# Mutating a minibinder against a CRM domain-containing protein

The target was a CRM domain-containing protein from Lactobacillaceae.

Target sequence: MIIKGKKNSFLRGKAQTIKPLIQIGHEGLSDNLLDQIELQVNKNELIKISLLQNTMVDANGLIDALTEFDDQIVPVQTIGSKVVIYKKAPKIKNRKISLELEKI

Starting binder sequence: SEEERRRRLPEVLDRIERLFRAADRYFVYPGETPEERERRIALSREIVRRLREEGVPEAALRRFRELTGGELGEGVSERMAAVIERLLERLEE

Computed backbone of the complex, before any changes:
């Protein structure tokens, strides 16, 4: 799934002020890391992931893996070692950014 | 519809194969030796091959459970199996 146009610009704007919640280091991708990503994106809808210098995972590999495991994950932005993804929260109480997107 | 499910089966199987390829390229399974990795990859390829031989969307989930309940089950992690089962369950709907 891809978000384009004004909605993507909105998400990129929001992403400028968020801090990385998840860091990927030498352990690479694992079930524990995927659980962590799923928890955070389901709650916050927009999250930033930092790829540490000691990782074998690159931004494209991370995006490929995440979107294959969950087709509702949308890549928003890659800048340097940081990847931003979006997902509409499954629980209505956590839907904040997704509600803003629907108004655009 | 039955026509829509028949058309969707190959697409779902293609996605299942891509899930296994992503795991092969990017996932680290703690404690797995190189020999165990090669075996897991071979078993996962066999799972996909046998699912493609199944031509009936309504039977795909049952077939997957049968395959992974035996020796081929070592080709799929619990997380990946859960994801695959959800994809196949949606075919039956």
């Amino acid at each position: 799934m891809i978000i384009k146009g004004k909605k993507n610009s909105f998400l990129r704007g929001k992403a400028q002020t968020i801090k990385p919640l998840i860091q990927i280091g030498h352990e690479g991708l694992s079930d524990n890391l995927l659980d962590q990503i799923e928890l955070q994106v389901n709650k916050n809808e927009l999250i930033k992931i930092s790829l540490l210098q000691n990782t074998m995972v690159d931004a494209n590999g991370l995006i490929d893996a995440l979107t294959e495991f969950d087709d509702q994950i949308v890549p928003v932005q890659t800048i340097g070692s940081k990847v931003v993804i979006y997902k509409k929260a499954p629980k209505i109480k956590n839907r904040k950014i997704s509600l803003e997107l629907e108004k655009i | 519809s039955e026509e829509e499910r028949r058309r969707r089966l190959p697409e779902v199987l293609d996605r299942i194969e891509r899930l296994f390829r992503a795991a092969d390229r990017y996932f680290v399974y703690p404690g797995e030796t190189p020999e165990e990795r090669e075996r897991r990859i071979a078993l996962s390829r066999e799972i996909v091959r046998r699912l493609r031989e199944e031509g009936v969307p309504e039977a795909a989930l049952r077939r997957f459970r049968e395959l992974t309940g035996g020796e081929l089950g070592e080709g799929v992690s619990e997380r990946m199996a859960a994801v695959i089962e959800r994809l196949l369950e949606r075919l039956e709907e």

Every structure, and every verdict on whether binding rose, fell or held, came from computation rather than measurement.

## The binder's loop and helices

Let's begin with F27W, in a loop of the binder. In the starting design, our first template, F27 rested against the target's L29, S30, L34 and F69. The variant ranked about level, so the template stayed. Tryptophan gained a hydrogen bond to target D31 but let go of F69, and binder R79 lost its salt bridge to target E38. Gains and losses may have cancelled.

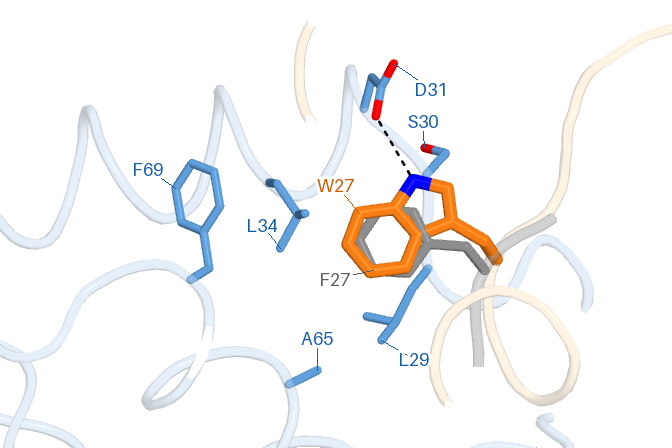
F27W, with the old side chain in gray, the new one in orange, and target residues including L29, D31, L34 and F69 in blue. Dashes in these pictures mark polar contacts in a single prediction; the discussion ignores those that don't recur across predictions.

Next came R79D, in the binder's fourth helix. The arginine lay against target D31, L34 and D35 and formed salt bridges with D35 and E38. The mutation was computed to be unfavorable. The variant could not be placed reliably on the target, plausibly because an acid now faced a cluster of acids.

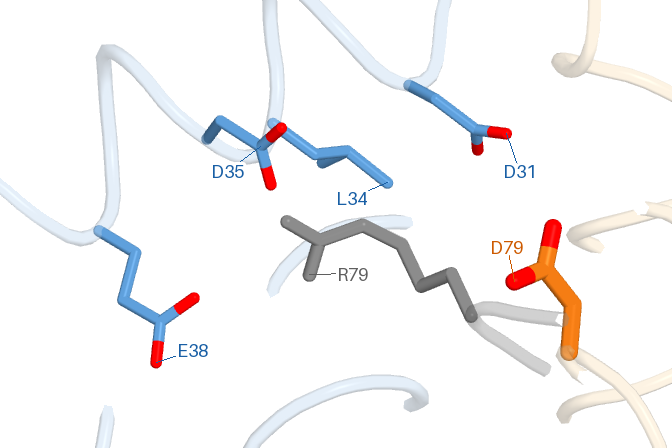
R79D laid onto the template's pose, beside target D31, L34, D35 and E38.

Over in the first helix, R15E and L19S came together. R15 had paired with target D71 and hydrogen-bonded to the backbone of E68, while L19 touched E68 and F69. The pair ranked lower, with no dependable binding geometry. Charge repulsion or lost hydrophobic contact could each have been responsible.

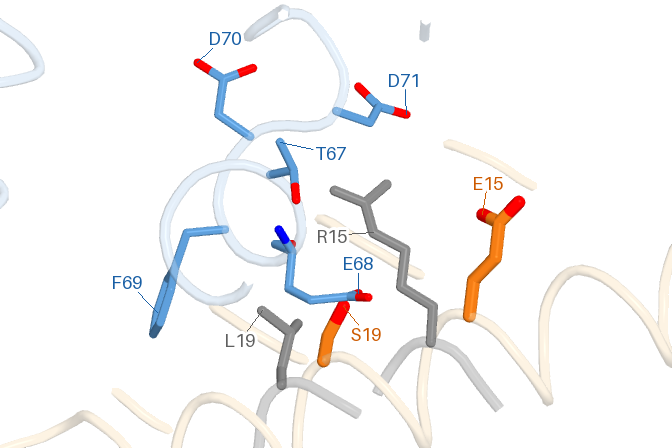
R15E and L19S overlaid on the template's pose, near target E68, F69 and D71.

R79Y took us back to the arginine that bridged target D35 and E38. The modelled interface deteriorated, and the binder's placement became uncertain. Tyrosine offered bulk and a hydroxyl, which apparently could not stand in for a positive charge.

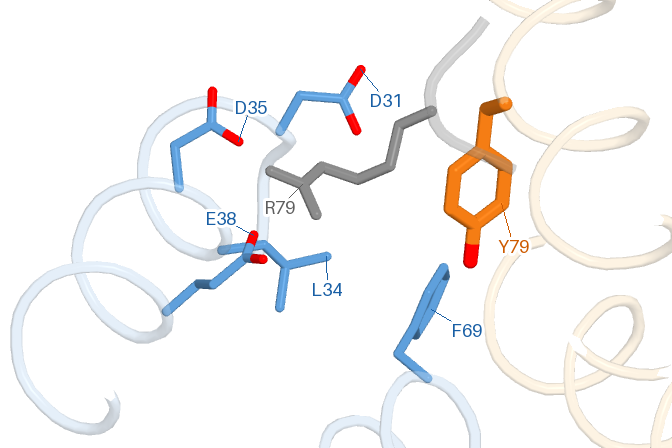
R79Y superimposed on the template's pose, with target D31, L34, D35 and E38.

R79V put a small hydrophobic residue at the same site, where arginine had also touched target L34. It ranked below the template. No clear pose emerged, but valine could not have kept either salt bridge, which was the likely cost.

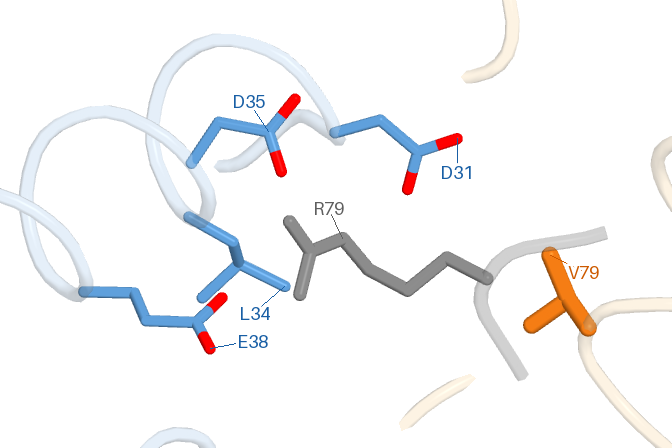
R79V set onto the template's pose, facing target L34, D35 and E38.

F27Y added a hydroxyl to the loop ring that sat against target L29, S30, L34 and F69. This design ranked far higher and became the template. Y27 gave up F69, kept the other contacts and hydrogen-bonded to target D31. Next door, binder Y26 gained contact with target M56 and V57 and a hydrogen bond to D58. Remember that tryptophan had also reached D31, so that bond alone was probably not the explanation. Tyrosine may have supplied it in a shape that let Y26 settle too.

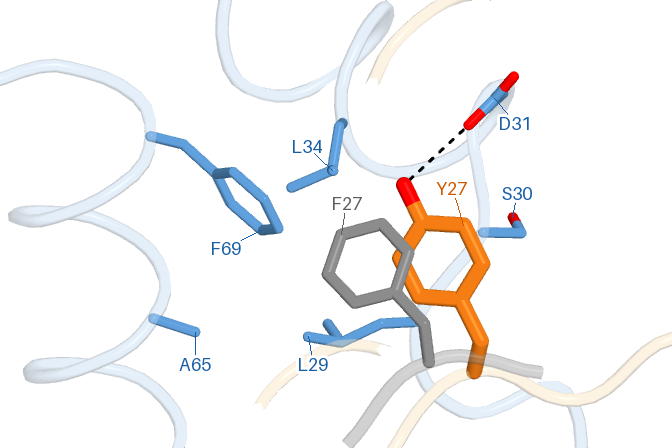
F27Y among target L29, S30, D31, L34 and F69.

## Along the target's helices

The following step, V83K, replaced a fourth-helix valine that leaned on target F69. The modelled interface deteriorated sharply, leaving no trustworthy pose. However acidic the surroundings, a long, charged side chain was probably a poor neighbor for that aromatic ring.

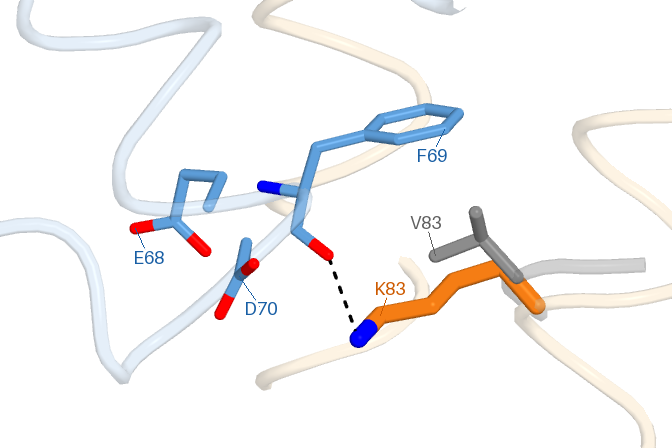
V83K beside target E68, F69 and D70.

A22L enlarged a first-helix alanine that touched target A65. It was computed to be favorable and joined F27Y in the template. Leucine reached target D64 and E68, although binder R18 stopped packing against E68. The larger side chain likely filled space between the two helices, since even acidic residues offer carbon atoms to rest on.

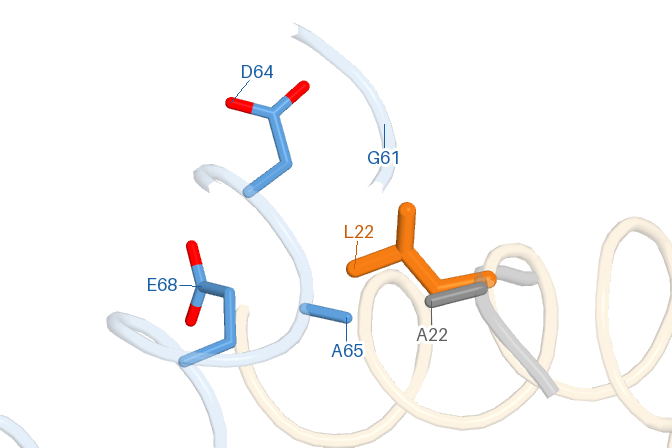
A22L opposite target G61, D64, A65 and E68.

With R79N, a short, neutral amide replaced the arginine that touched target D31 and L34 and paired with D35 and E38. The variant ranked far lower. Asparagine made hydrogen bonds to D31 and D35, but the salt bridges and the L34 contact vanished, and binder R15 no longer lay against target E68. Hydrogen bonding seemed a poor substitute for charge and reach.

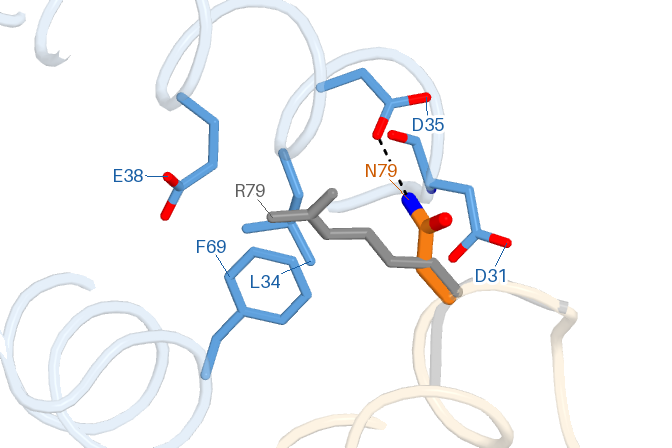
R79N with target D31, L34, D35 and E38.

Farther along that helix, R90E reversed the charge of an arginine paired with target D71. The ranking hardly moved, and the template kept R90. Glutamate found no lasting partner, which suggested that this salt bridge was dispensable.

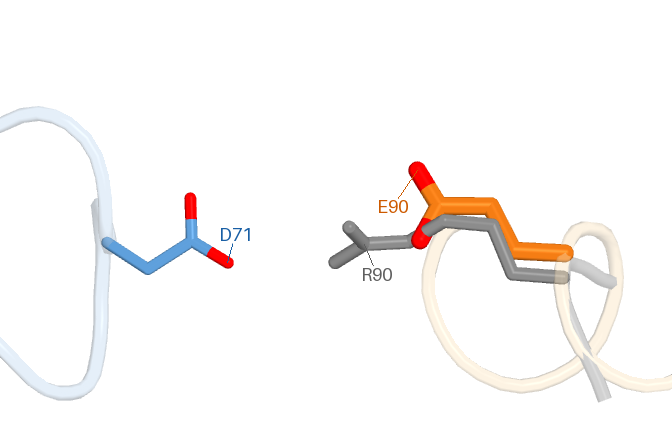
R90E near target D71.

## The loop contact at target L29

Then came two loop mutations, V28E and L72P. Binder V28 touched target E27 and shared a backbone hydrogen bond with L29, while L72 had no regular target contact. Together they were computed to be unfavorable. Yet E28 kept both interactions, P72 stayed uninvolved, and binder R18 regained its packing on target E68, so the contacts did not explain the result. Repulsion from E27 or strain from proline remained possibilities.

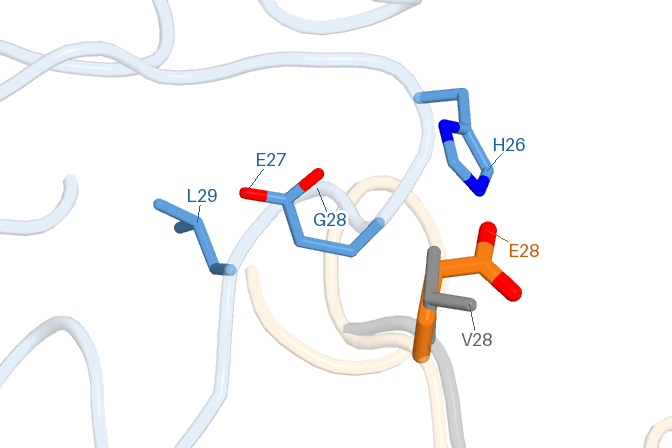
V28E alongside target H26, E27, G28 and L29.

## The patches around target E68 and D35

R15N shortened the arginine that lay along target E68, hydrogen-bonded to its backbone and formed salt bridges with both E68 and D71. The design fell far down the ranking and had no reliable pose. Asparagine presumably lacked the length and charge to maintain that network.

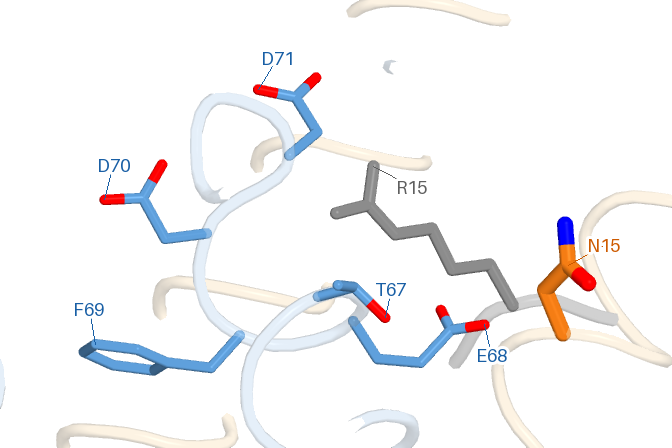
R15N near target T67, E68, D70 and D71.

One helical turn away, L19Y put an aromatic ring where leucine had nestled against target E68 and F69. This was computed to be strongly unfavorable. Tyrosine kept only F69, and binder R15 also lost its packing on E68. The ring may have been too bulky and rigid to fit without disturbing its neighbor.

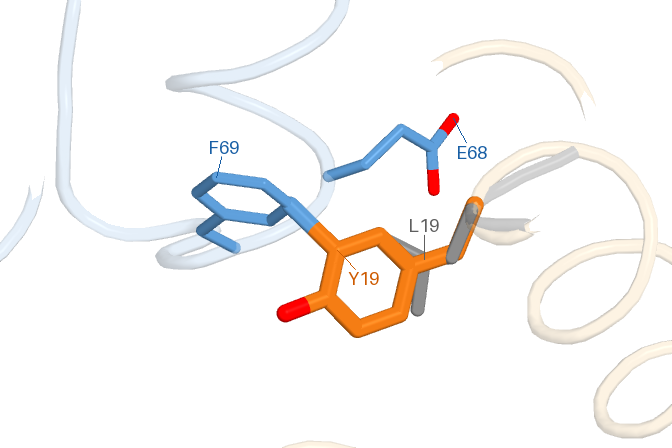
L19Y against target E68 and F69.

R18T and R79L removed two arginines at once. The former had paired with target E68, the latter with D35 and E38. The modelled interface deteriorated severely, and the binder found no convincing position. That fitted the earlier results at position 79, though the share due to R18T could not be separated.

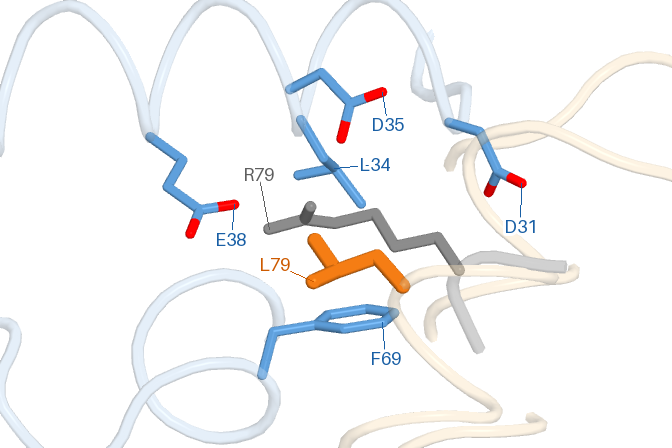
R79L placed on the template's pose, with target D31, L34, D35 and E38.

Another pair combined R15N, at the contact with target E68 and D71, and V83L, at the contact with F69. It ranked far below the template, again without a settled pose. Because R15N had done much the same alone, we learned little about leucine at position 83.

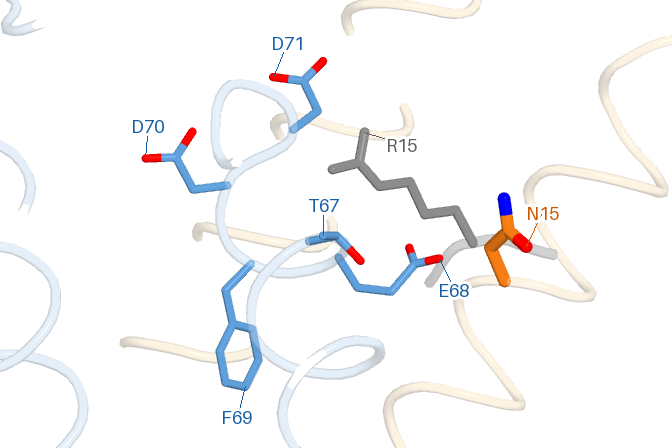
R15N from the double mutant, beside target E68, F69 and D71.

## Around target D31 and D71

G55P and E78P introduced two prolines. G55 sat in a binder loop without sustained target contact, and E78, at the start of the fourth helix, hydrogen-bonded through its backbone to target D31. The modelled interface improved, and both entered the template. P78 only grazed D31 and P55 made no stable contact, but binder R15 gained packing on target D71, as did R18 on E68. The prolines may have stiffened the binder, or removing an acid near D31 may have helped. Neither mutation was tested alone.

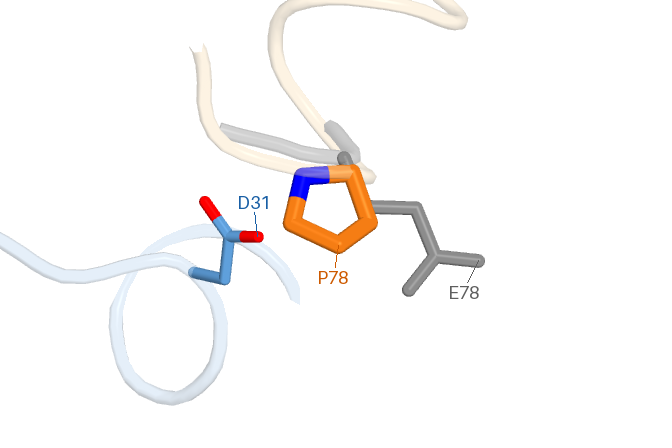
E78P next to target D31.

Y27F came with G73A. The tyrosine had hydrogen-bonded to target D31, while the loop glycine had no consistent target partner. The combination ranked much lower. F27 returned to target F69 but lost the D31 bond. Binder Y26 also lost its hydrogen bond to target D58, and R79 its backbone bond to D31. Since this mirrored F27Y, the missing hydroxyl was the likelier cause, although A73, still without a partner, could have contributed.

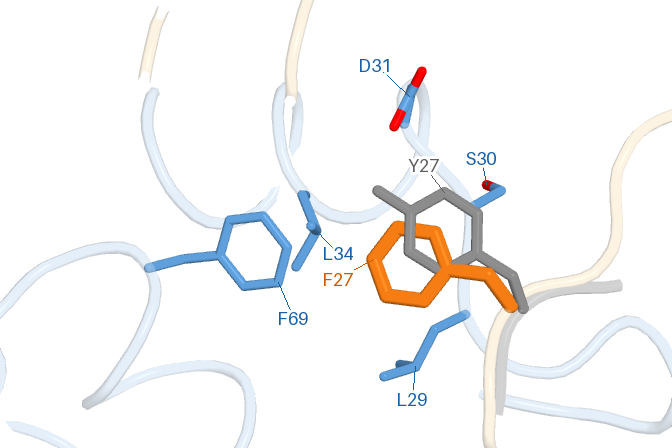
Y27F amid target L29, S30, D31, L34 and F69.

R15S placed a small polar residue where arginine had engaged target E68 and D71 through both packing and charge. The mutation was computed to be unfavorable. Serine merely brushed E68, and as with asparagine, the loss of a long, positive side chain was the probable reason.

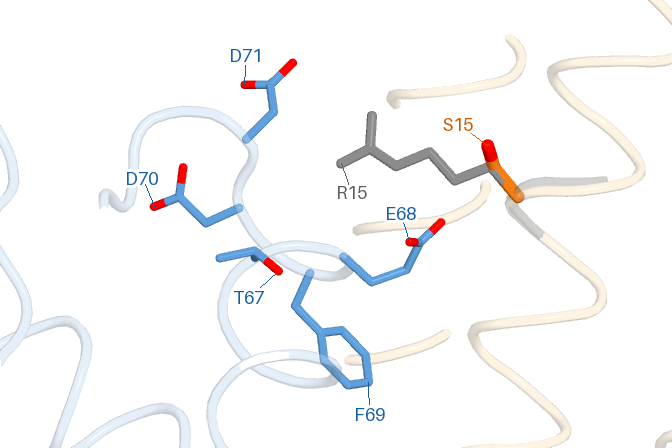
R15S facing target E68, F69 and D71.

P78K exchanged the proline that skimmed target D31 for lysine. The ranking was essentially unchanged, so proline stayed. K78 restored the backbone hydrogen bond to D31 without evident benefit. Proline itself therefore seemed inessential here, and the earlier gain might have come from G55P or from losing the glutamate.

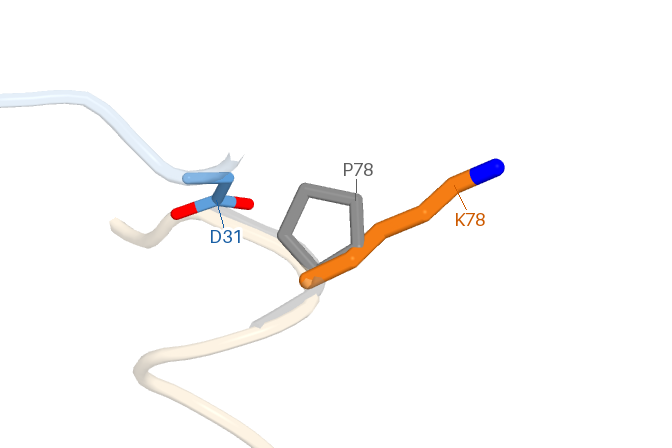
P78K beside target D31.

## The whole interface

The best design carried A22L, F27Y, G55P and E78P. It ranked far higher than the start, and its interface was predicted with confidence.

Final binder sequence: SEEERRRRLPEVLDRIERLFRLADRYYVYPGETPEERERRIALSREIVRRLREEPVPEAALRRFRELTGGELGEGVSPRMAAVIERLLERLEE

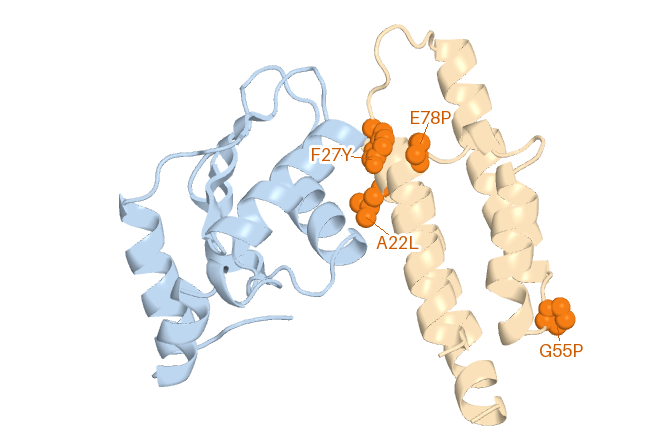
The final complex, with the target in pale blue, the binder in pale orange, and side chains that differ from the start as orange spheres.

So what did this target want? First, the predictions favored long, positive side chains at two acidic patches: binder R79 against target D35 and E38, and binder R15 against E68 and D71. Every variant that replaced either arginine ranked lower, whereas R90 appeared optional.

Between those anchors, they favored hydrophobic residues of the right size. Binder L19, M80 and V83 gathered around target F69, although M80 was never varied, and leucine outranked alanine at position 22. In the loop, they preferred tyrosine at 27 to phenylalanine or tryptophan. It lay on target L29, S30 and L34 and bonded to D31, while binder Y26 reached target D58 and the backbone of V28 paired with L29. Prolines at binder positions 55 and 78 were favored as a pair.

For predicted binding, the things to avoid were acidic or neutral replacements at binder positions 15 and 79, a bulky tyrosine at 19, and a lysine at 83, against the target's F69.